Engineer: The target is prefoldin subunit alpha from Thermoprotei, and the binder is a nanobody; both are numbered sequentially along the chain shown.

Target sequence: MSKESREEKVAISLGELVARANQLRDYLTILSSQIDTYTSHINELQVTLNTLKNIPDEDVEGLIVLDRLNSAFIPVSISGGWLKTVIVNIGRNYYMKTDREKAVEIINKRLEALRRILNNLRNQYQNMLNEYNTIQQILASIYSQQVQKSSGTQGS

Starting nanobody: QVQLVESGGGLVQAGGSLRLSCAASRSTFSILLMGWYRQAPGKQRELVADILILGSADYADSVKGRFTIARDNAKNTAYLQMNSLKPEDTAVYYCNAFYKTPGYQDLWGQGTQVTVSS

Predicted structure:
């Protein structure tokens, strides 16, 4: 004895479909927020990576800001020797002094891990969105049948 | 509404190269990811590569080191450079855009055949 498609039809009421659609909408909202958060983190790391790759090997003049509000700046010089003394976050609030090549490698590995998380979140979002859209199509079909049935229209 | 226009593809000998392109019909402000999936006969569609607006790319293990994805946001276009092609790369390649709405939506291209002969 198997569960026939008839049993599935009988077990799924209009109310259950609406409740599932509402639940999926809530899940999609949460996943969208998580996708936004991880995208922001990845973009910040990508900026860091691009900066490390594009700072020239020669002496560079610049300004360093003393707070997040840009209240004051100090002029600085960066010698070409900076290539040996990059300080990189390697996770769990540990920092490593290293050369530019190693720092780029470390940031790339972190980017790869974050991209895998983003890919998983996107896959979850896509699956739930597909189910949501399927339910909305079923609900639209039911409403169209009810409107057609109540009108009693005979085509000629 | 965003539309994807695909180009590139075709027949190439093993070891050769091809470049696919995919242009979106609207601004990239709302397009989070652009990329390619591929589907060989009898197989499931799989991610090949995708790229975020600031250039963070992800690649399937089977194509790392051989394929390079790039994105020109001014032209709303992504490019997939496929080098050192192998017969197992033969598939229909589908452009995909994952874009922001009140949530997110996927948009798919029509697909481009890539055939790699031995």

Every structure here, and every gain, loss or tie, is a computed estimate, not a laboratory measurement. The first mutation is Ser56→Glu, in CDR2. What does it do?

Analyst: Predicted binding is unchanged, so the starting design remains the template. Ser56 makes a backbone hydrogen bond to the target's Gln46. Glu56 gives that up, but forms a salt bridge with the target's Arg115 and packs against Ile42 and Arg115. The new charge pairing probably just offsets the lost bond.

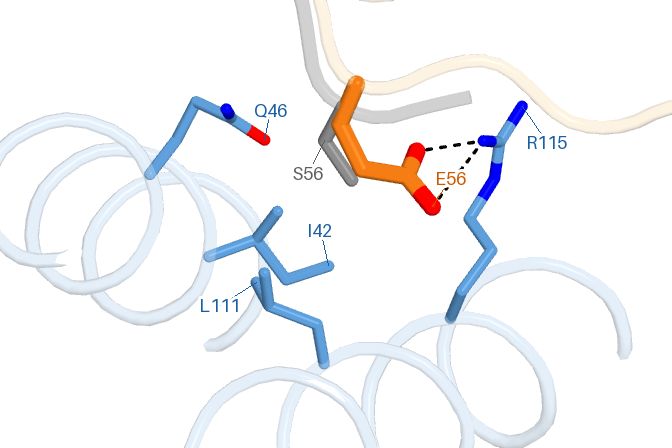
Ser56→Glu, with the old side chain in gray, the new one in orange and target residues including Gln46 and Arg115 in blue. Only one of the repeated predictions is pictured each time, with dashes for its possible hydrogen bonds; the discussion ignores those that don't recur across predictions.

Engineer: Next is Asp50→Glu, also in CDR2. The charge stays the same and the side chain grows by one carbon.

Analyst: The mutant scores far below the template and is dropped. Asp50 forms salt bridges with two target arginines, Arg115 and Arg122. With Glu50, the model no longer settles on a trustworthy binding pose. Since the charge is kept, the extra length is the likely problem.

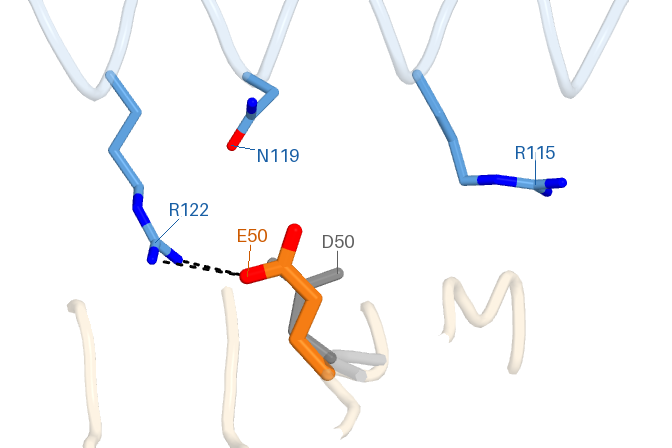
Asp50→Glu, shown with the target's Arg115, Asn119 and Arg122.

Engineer: Now Ile53→Gln, at the tip of CDR2, replacing a greasy side chain with a polar one.

Analyst: Predicted binding is improved, and Gln53 joins the template. The contacts explain little of this. Ile53 only grazes the target's Asn43, and Gln53 only grazes Asn43 and Thr39. Elsewhere, the binder's Asp106 gains packing against Gln126. A polar side chain may simply suit these polar neighbors better.

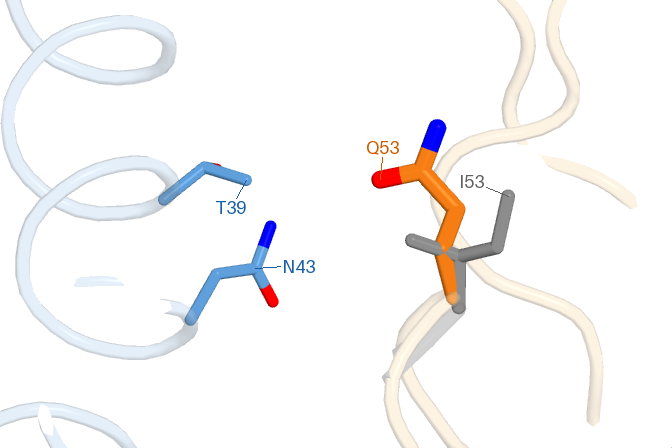
Ile53→Gln, shown with the target's Thr39 and Asn43.

Engineer: This round pairs two CDR2 mutations, Leu52→Met and Leu54→Gln.

Analyst: Together they score above the template, and both are carried forward. Leu52 already packs on the target's Ile42, Arg115 and Leu118; Met52 keeps those contacts and adds Thr39. Leu54 packs on Asn43 alone, whereas Gln54 also reaches Gln46 and Val47, and its backbone hydrogen-bonds to Asn43. The neighboring Gln53 now hydrogen-bonds to Asn43 too. A polar residue at 54 plausibly suits the asparagine and glutamine around it, but the round can't divide the gain between the two mutations.

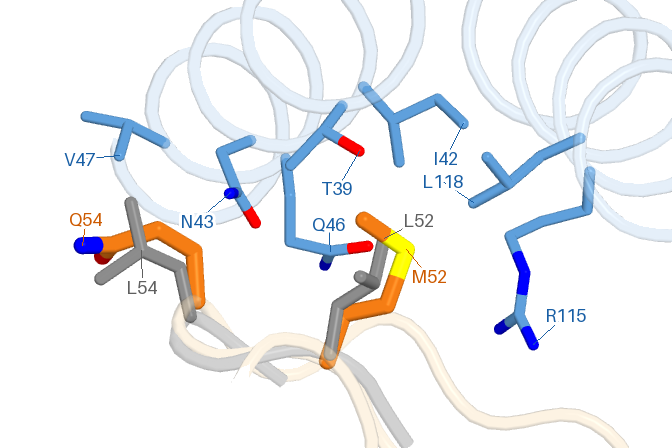
Leu52→Met and Leu54→Gln, shown with target residues including Ile42, Asn43, Gln46 and Leu118.

Engineer: Moving to CDR3, the next pair is Phe98→His and Tyr104→Ile.

Analyst: Predicted binding is sharply reduced, with no reliable pose, and the template stands. Phe98 packs on the target's Ile35 and Arg122. Tyr104 packs on Ser32, Ile35, Asp36 and Tyr125, and hydrogen-bonds to Asp36 through its side chain and to Tyr125 through its backbone. Isoleucine cannot make the side-chain hydrogen bond, and histidine is smaller and more polar than phenylalanine. Either change could be to blame, or both.

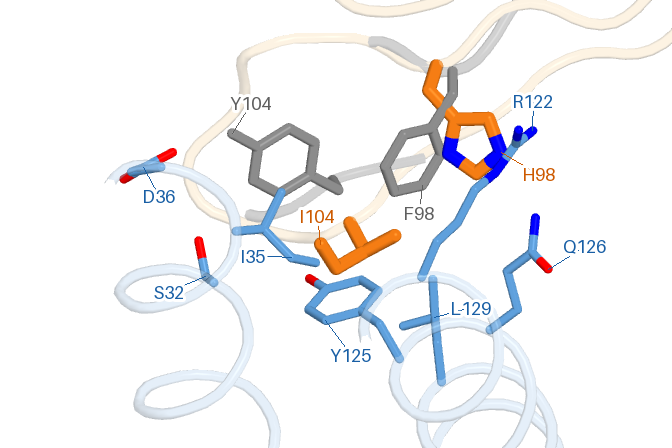
Phe98→His and Tyr104→Ile, laid onto the earlier design's pose, with target residues including Ile35, Asp36, Arg122 and Tyr125.

Engineer: What about Pro102→Thr, also in CDR3?

Analyst: It makes no real difference to the predicted score, so Pro102 stays. The proline only brushes the target's Ser32, and Thr102 has no lasting contact at all. With so little at stake there, a tie is unsurprising.

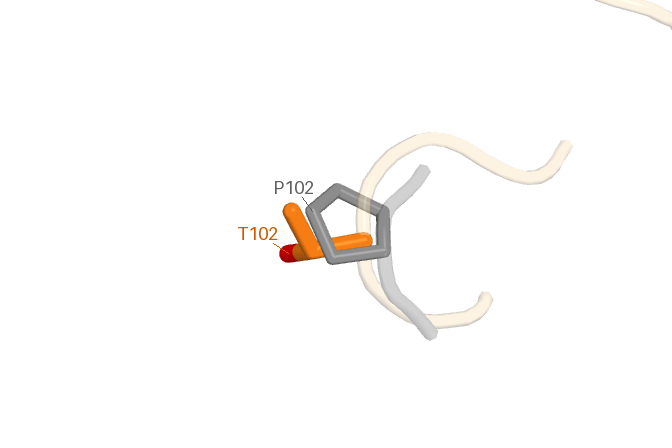
Pro102→Thr in CDR3, where no target residue is close enough to be drawn.

Engineer: Back in CDR2, Gly55→Arg puts a long, positively charged side chain where there was none.

Analyst: The modelled interaction gets weaker, and the mutation is not kept. Gly55 touches the target's Gln46 only lightly, and Arg55 finds no stable partner. The damage shows next door: Gln53 loses its hydrogen bond to Asn43, while Gln54 loses its backbone bond to Asn43 and its packing on Val47, gaining only a side-chain bond to Asn43. The bulk of arginine probably disturbs its neighbors.

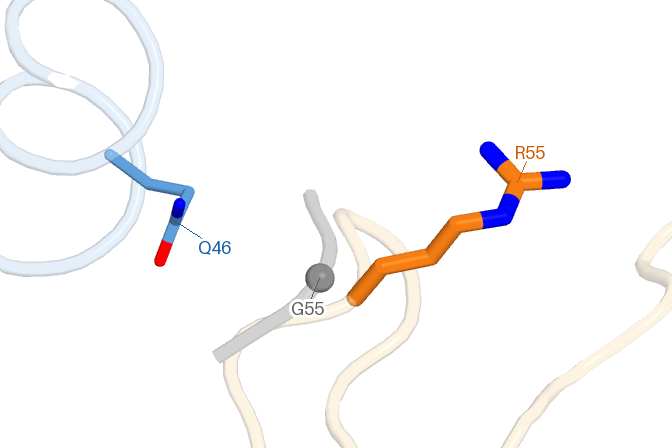
Gly55→Arg, shown with the target's Gln46.

Engineer: The next pair is Ser56→Ala in CDR2 with Gly103→Tyr in CDR3.

Analyst: The pair scores below the template, which is left as it was. In the current template, Ser56 hydrogen-bonds to the target's Arg115 through both side chain and backbone. Ala56 keeps the backbone bond, adds another to Gln46 and packs on Gln46, but has no side-chain group to hydrogen-bond to Arg115. Tyr103 offers only a light touch on Tyr125, little more than Gly103 did. The lost side-chain bond may matter, but the two mutations aren't separated.

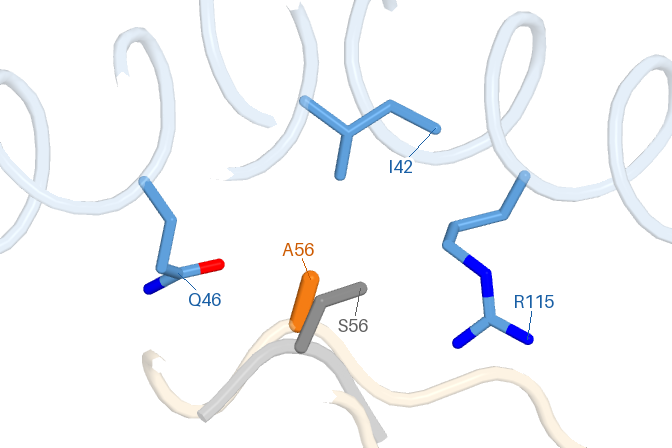
Ser56→Ala, shown with the target's Ile42, Gln46 and Arg115.

Engineer: Leu33→Val, in CDR1, trims a hydrophobic side chain by one carbon.

Analyst: Predicted binding holds level, and Leu33 is retained. Leu33 packs on the target's Arg122, while Val33 only skims it. That contact seems to contribute little.

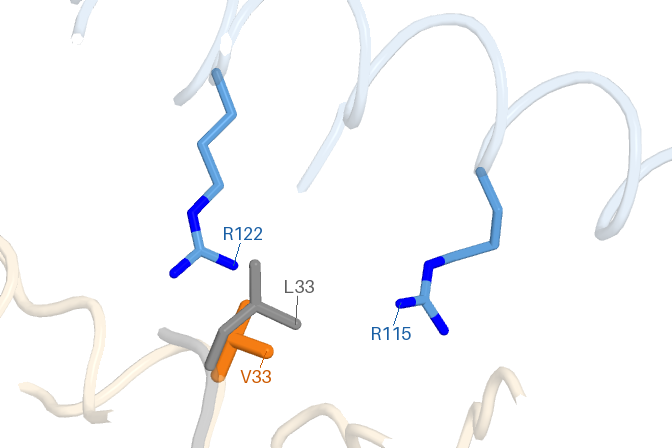
Leu33→Val, shown with the target's Arg115 and Arg122.

Engineer: Phe98→Trp returns to CDR3 with a larger aromatic ring.

Analyst: This is another predicted tie, so Phe98 stays. Trp98 packs on the same target residues, Ile35 and Arg122, and the only recorded loss is Tyr104's packing on Asp36. The site appears to accept either aromatic side chain.

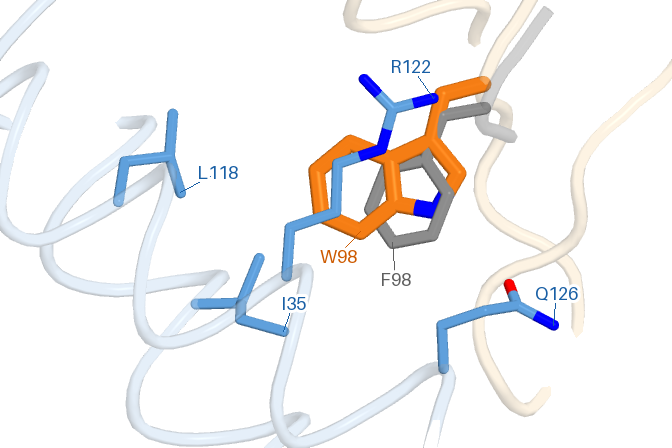
Phe98→Trp, shown with the target's Ile35, Leu118, Arg122 and Gln126.

Engineer: Tyr104→Arg swaps the CDR3 tyrosine for a positive charge.

Analyst: The mutant scores far below the template, without a dependable pose, and is discarded. Tyr104's packing on the target's Ser32, Ile35, Asp36 and Tyr125 can no longer be counted on, nor can its hydrogen bonds. Although Asp36 is an acidic neighbor, its charge evidently doesn't compensate in the model; the lost aromatic ring is a likely reason.

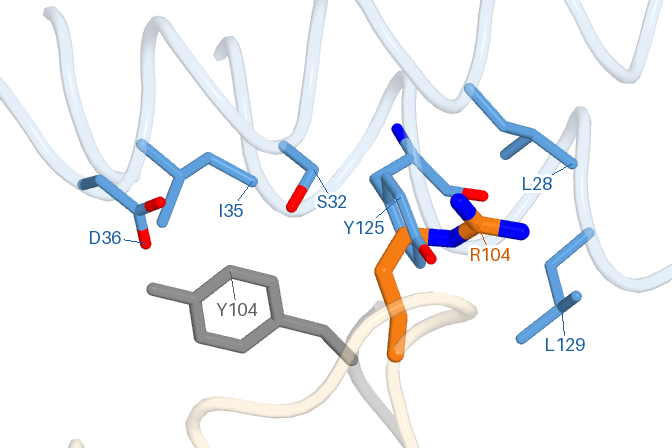
Tyr104→Arg, laid onto the earlier design's pose, with target residues including Ile35, Asp36 and Tyr125.

Engineer: And Phe98→Glu, which places a negative charge near the target's Arg122?

Analyst: Predicted binding falls steeply, and again no pose can be trusted. The template keeps Phe98, which packs on Ile35 as well as Arg122. Glutamate might have paired with the arginine, but a charged group is a poor match for Ile35, which probably counts against it.

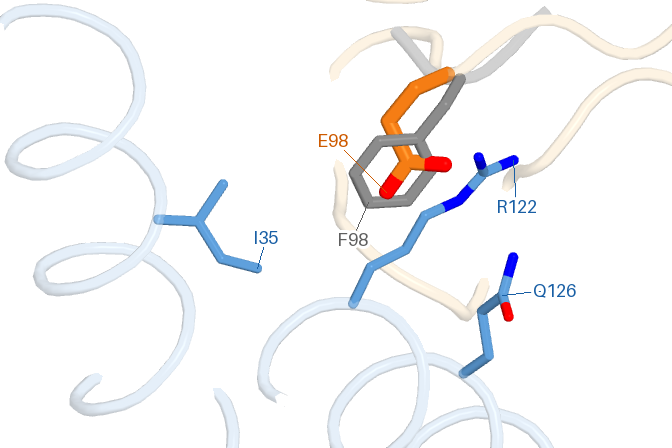
Phe98→Glu, laid onto the earlier design's pose, with the target's Ile35, Arg122 and Gln126.

Engineer: The next round combines Gly55→Lys in CDR2 with Asp106→Asn in CDR3.

Analyst: Predicted binding is reduced, and neither mutation is adopted. Asp106 has a salt bridge with the target's Arg122, plus a hydrogen bond to and packing on Gln126. Asn106 hydrogen-bonds to both residues but, being neutral, loses the salt bridge. Lys55 finds no steady contact, and nearby Gln53 and Gln54 lose their hydrogen bonds to Asn43. Binder Tyr37 gains a bond to Arg122, which doesn't rescue the score. Both mutations may contribute to the drop.

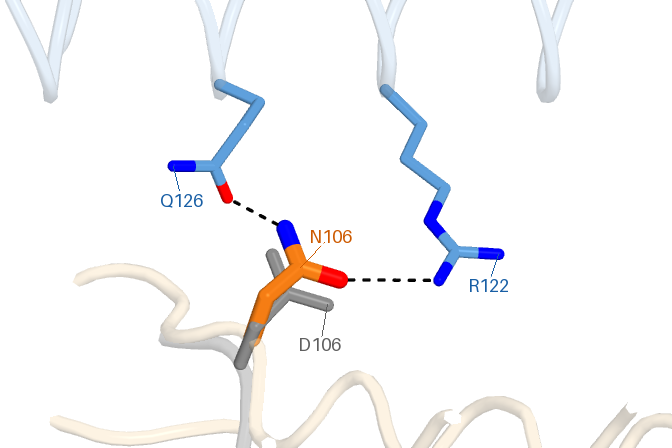
Asp106→Asn, shown with the target's Arg122 and Gln126.

Engineer: Now two CDR2 positions change again, with Met52→Ser and Gln54→Leu.

Analyst: The modelled interaction becomes much weaker, so Met52 and Gln54 remain. Ser52 loses all of Met52's packing on the target's Thr39, Ile42, Arg115 and Leu118. Leu54 still packs on Asn43 and Gln46, but Gln54's backbone bond to Asn43 and contact with Val47 are gone. Serine is probably too small and polar for its site, though the pair doesn't prove which change costs more.

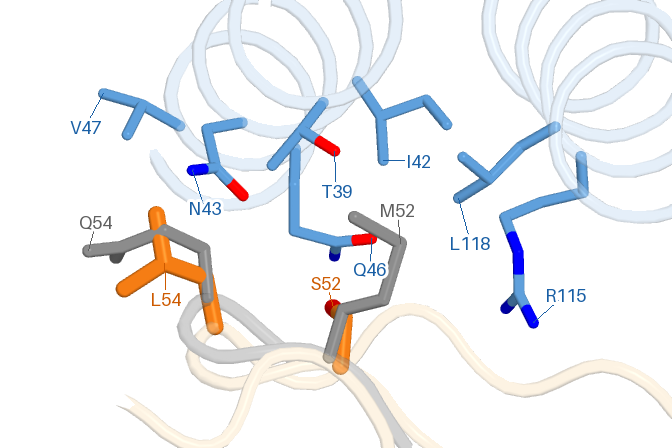
Met52→Ser and Gln54→Leu, shown with target residues including Ile42, Asn43, Arg115 and Leu118.

Engineer: Tyr104→Trp keeps an aromatic side chain at that CDR3 position.

Analyst: It scores below the template, though the pose survives, and Tyr104 stays. Trp104 still packs on the target's Ser32, Ile35 and Tyr125 and keeps the backbone bond to Tyr125. It hydrogen-bonds to Ser32 instead of Asp36, and Gln53 and Gln54 lose their bonds to Asn43. Losing the bond to acidic Asp36 is a plausible part of the cost.

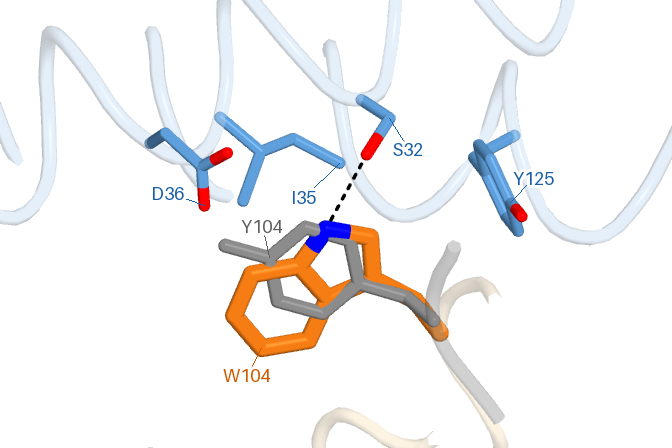
Tyr104→Trp, shown with the target's Ser32, Ile35, Asp36 and Tyr125.

Engineer: Ser56→Asn revisits CDR2 with a larger, neutral, polar side chain.

Analyst: Predicted binding is improved, and Asn56 enters the template. Ser56 hydrogen-bonds only to the target's Arg115. Asn56 hydrogen-bonds to both Arg115 and Gln46, and packs on Ile42 and Gln46. Its added reach and polar group likely suit this mixed patch.

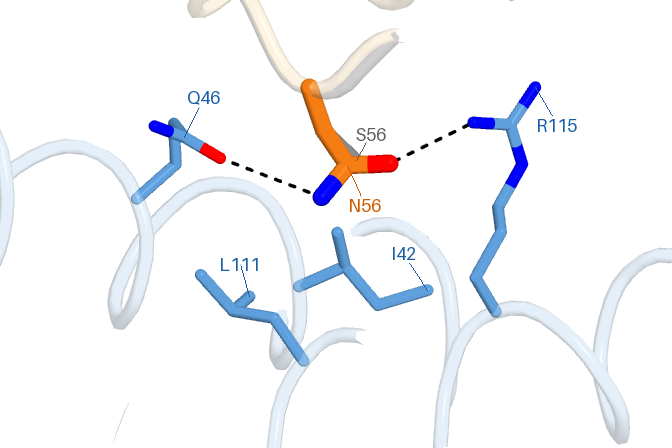
Ser56→Asn, shown with the target's Ile42, Gln46, Leu111 and Arg115.

Engineer: Which design finishes best overall?

Analyst: The best is the template after that round, carrying Met52, Gln53, Gln54 and Asn56. It scores far above the starting design, with a confidently predicted interface.

Final nanobody: QVQLVESGGGLVQAGGSLRLSCAASRSTFSILLMGWYRQAPGKQRELVADIMQQGNADYADSVKGRFTIARDNAKNTAYLQMNSLKPEDTAVYYCNAFYKTPGYQDLWGQGTQVTVSS

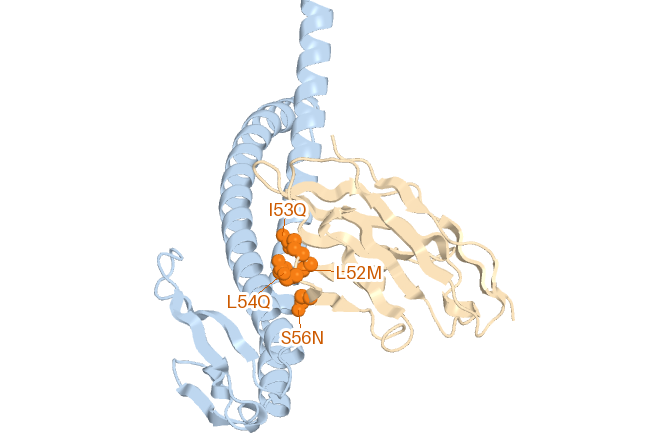
The whole final complex, with the target in pale blue, the binder in pale orange and the side chains that differ from the start as orange spheres.

Engineer: So what does this target want from a binder?

Analyst: The predictions favor a binder that matches a helical surface of mixed character. Its arginines, Arg115 and Arg122, call for acid at the right length: keep Asp50, since even glutamate fails there. Asp106 also looks worth keeping, though its only test was paired with Gly55→Lys.

In CDR3, position 98 needs an aromatic side chain, phenylalanine or tryptophan, and glutamate should be avoided. Position 104 favors tyrosine, which combines packing with a hydrogen bond to Asp36; tryptophan is worse and arginine much worse.

In CDR2, position 52 suits a long hydrophobic side chain that can lie against Ile42 and Leu118, and serine looks risky. Glutamine is favored at 53 and seems good at 54, near Asn43, although 54 was only ever changed alongside 52. At 56, asparagine beats serine, glutamate merely ties with it, and alanine looks unhelpful. Leave Gly55 alone: arginine there is predicted to hurt, and lysine did no better in its pair.

Positions 33 and 102 tolerate the small changes tried, so they offer little leverage. Lys100, which pairs with Asp36 in the model, was never varied, so its importance remains untested.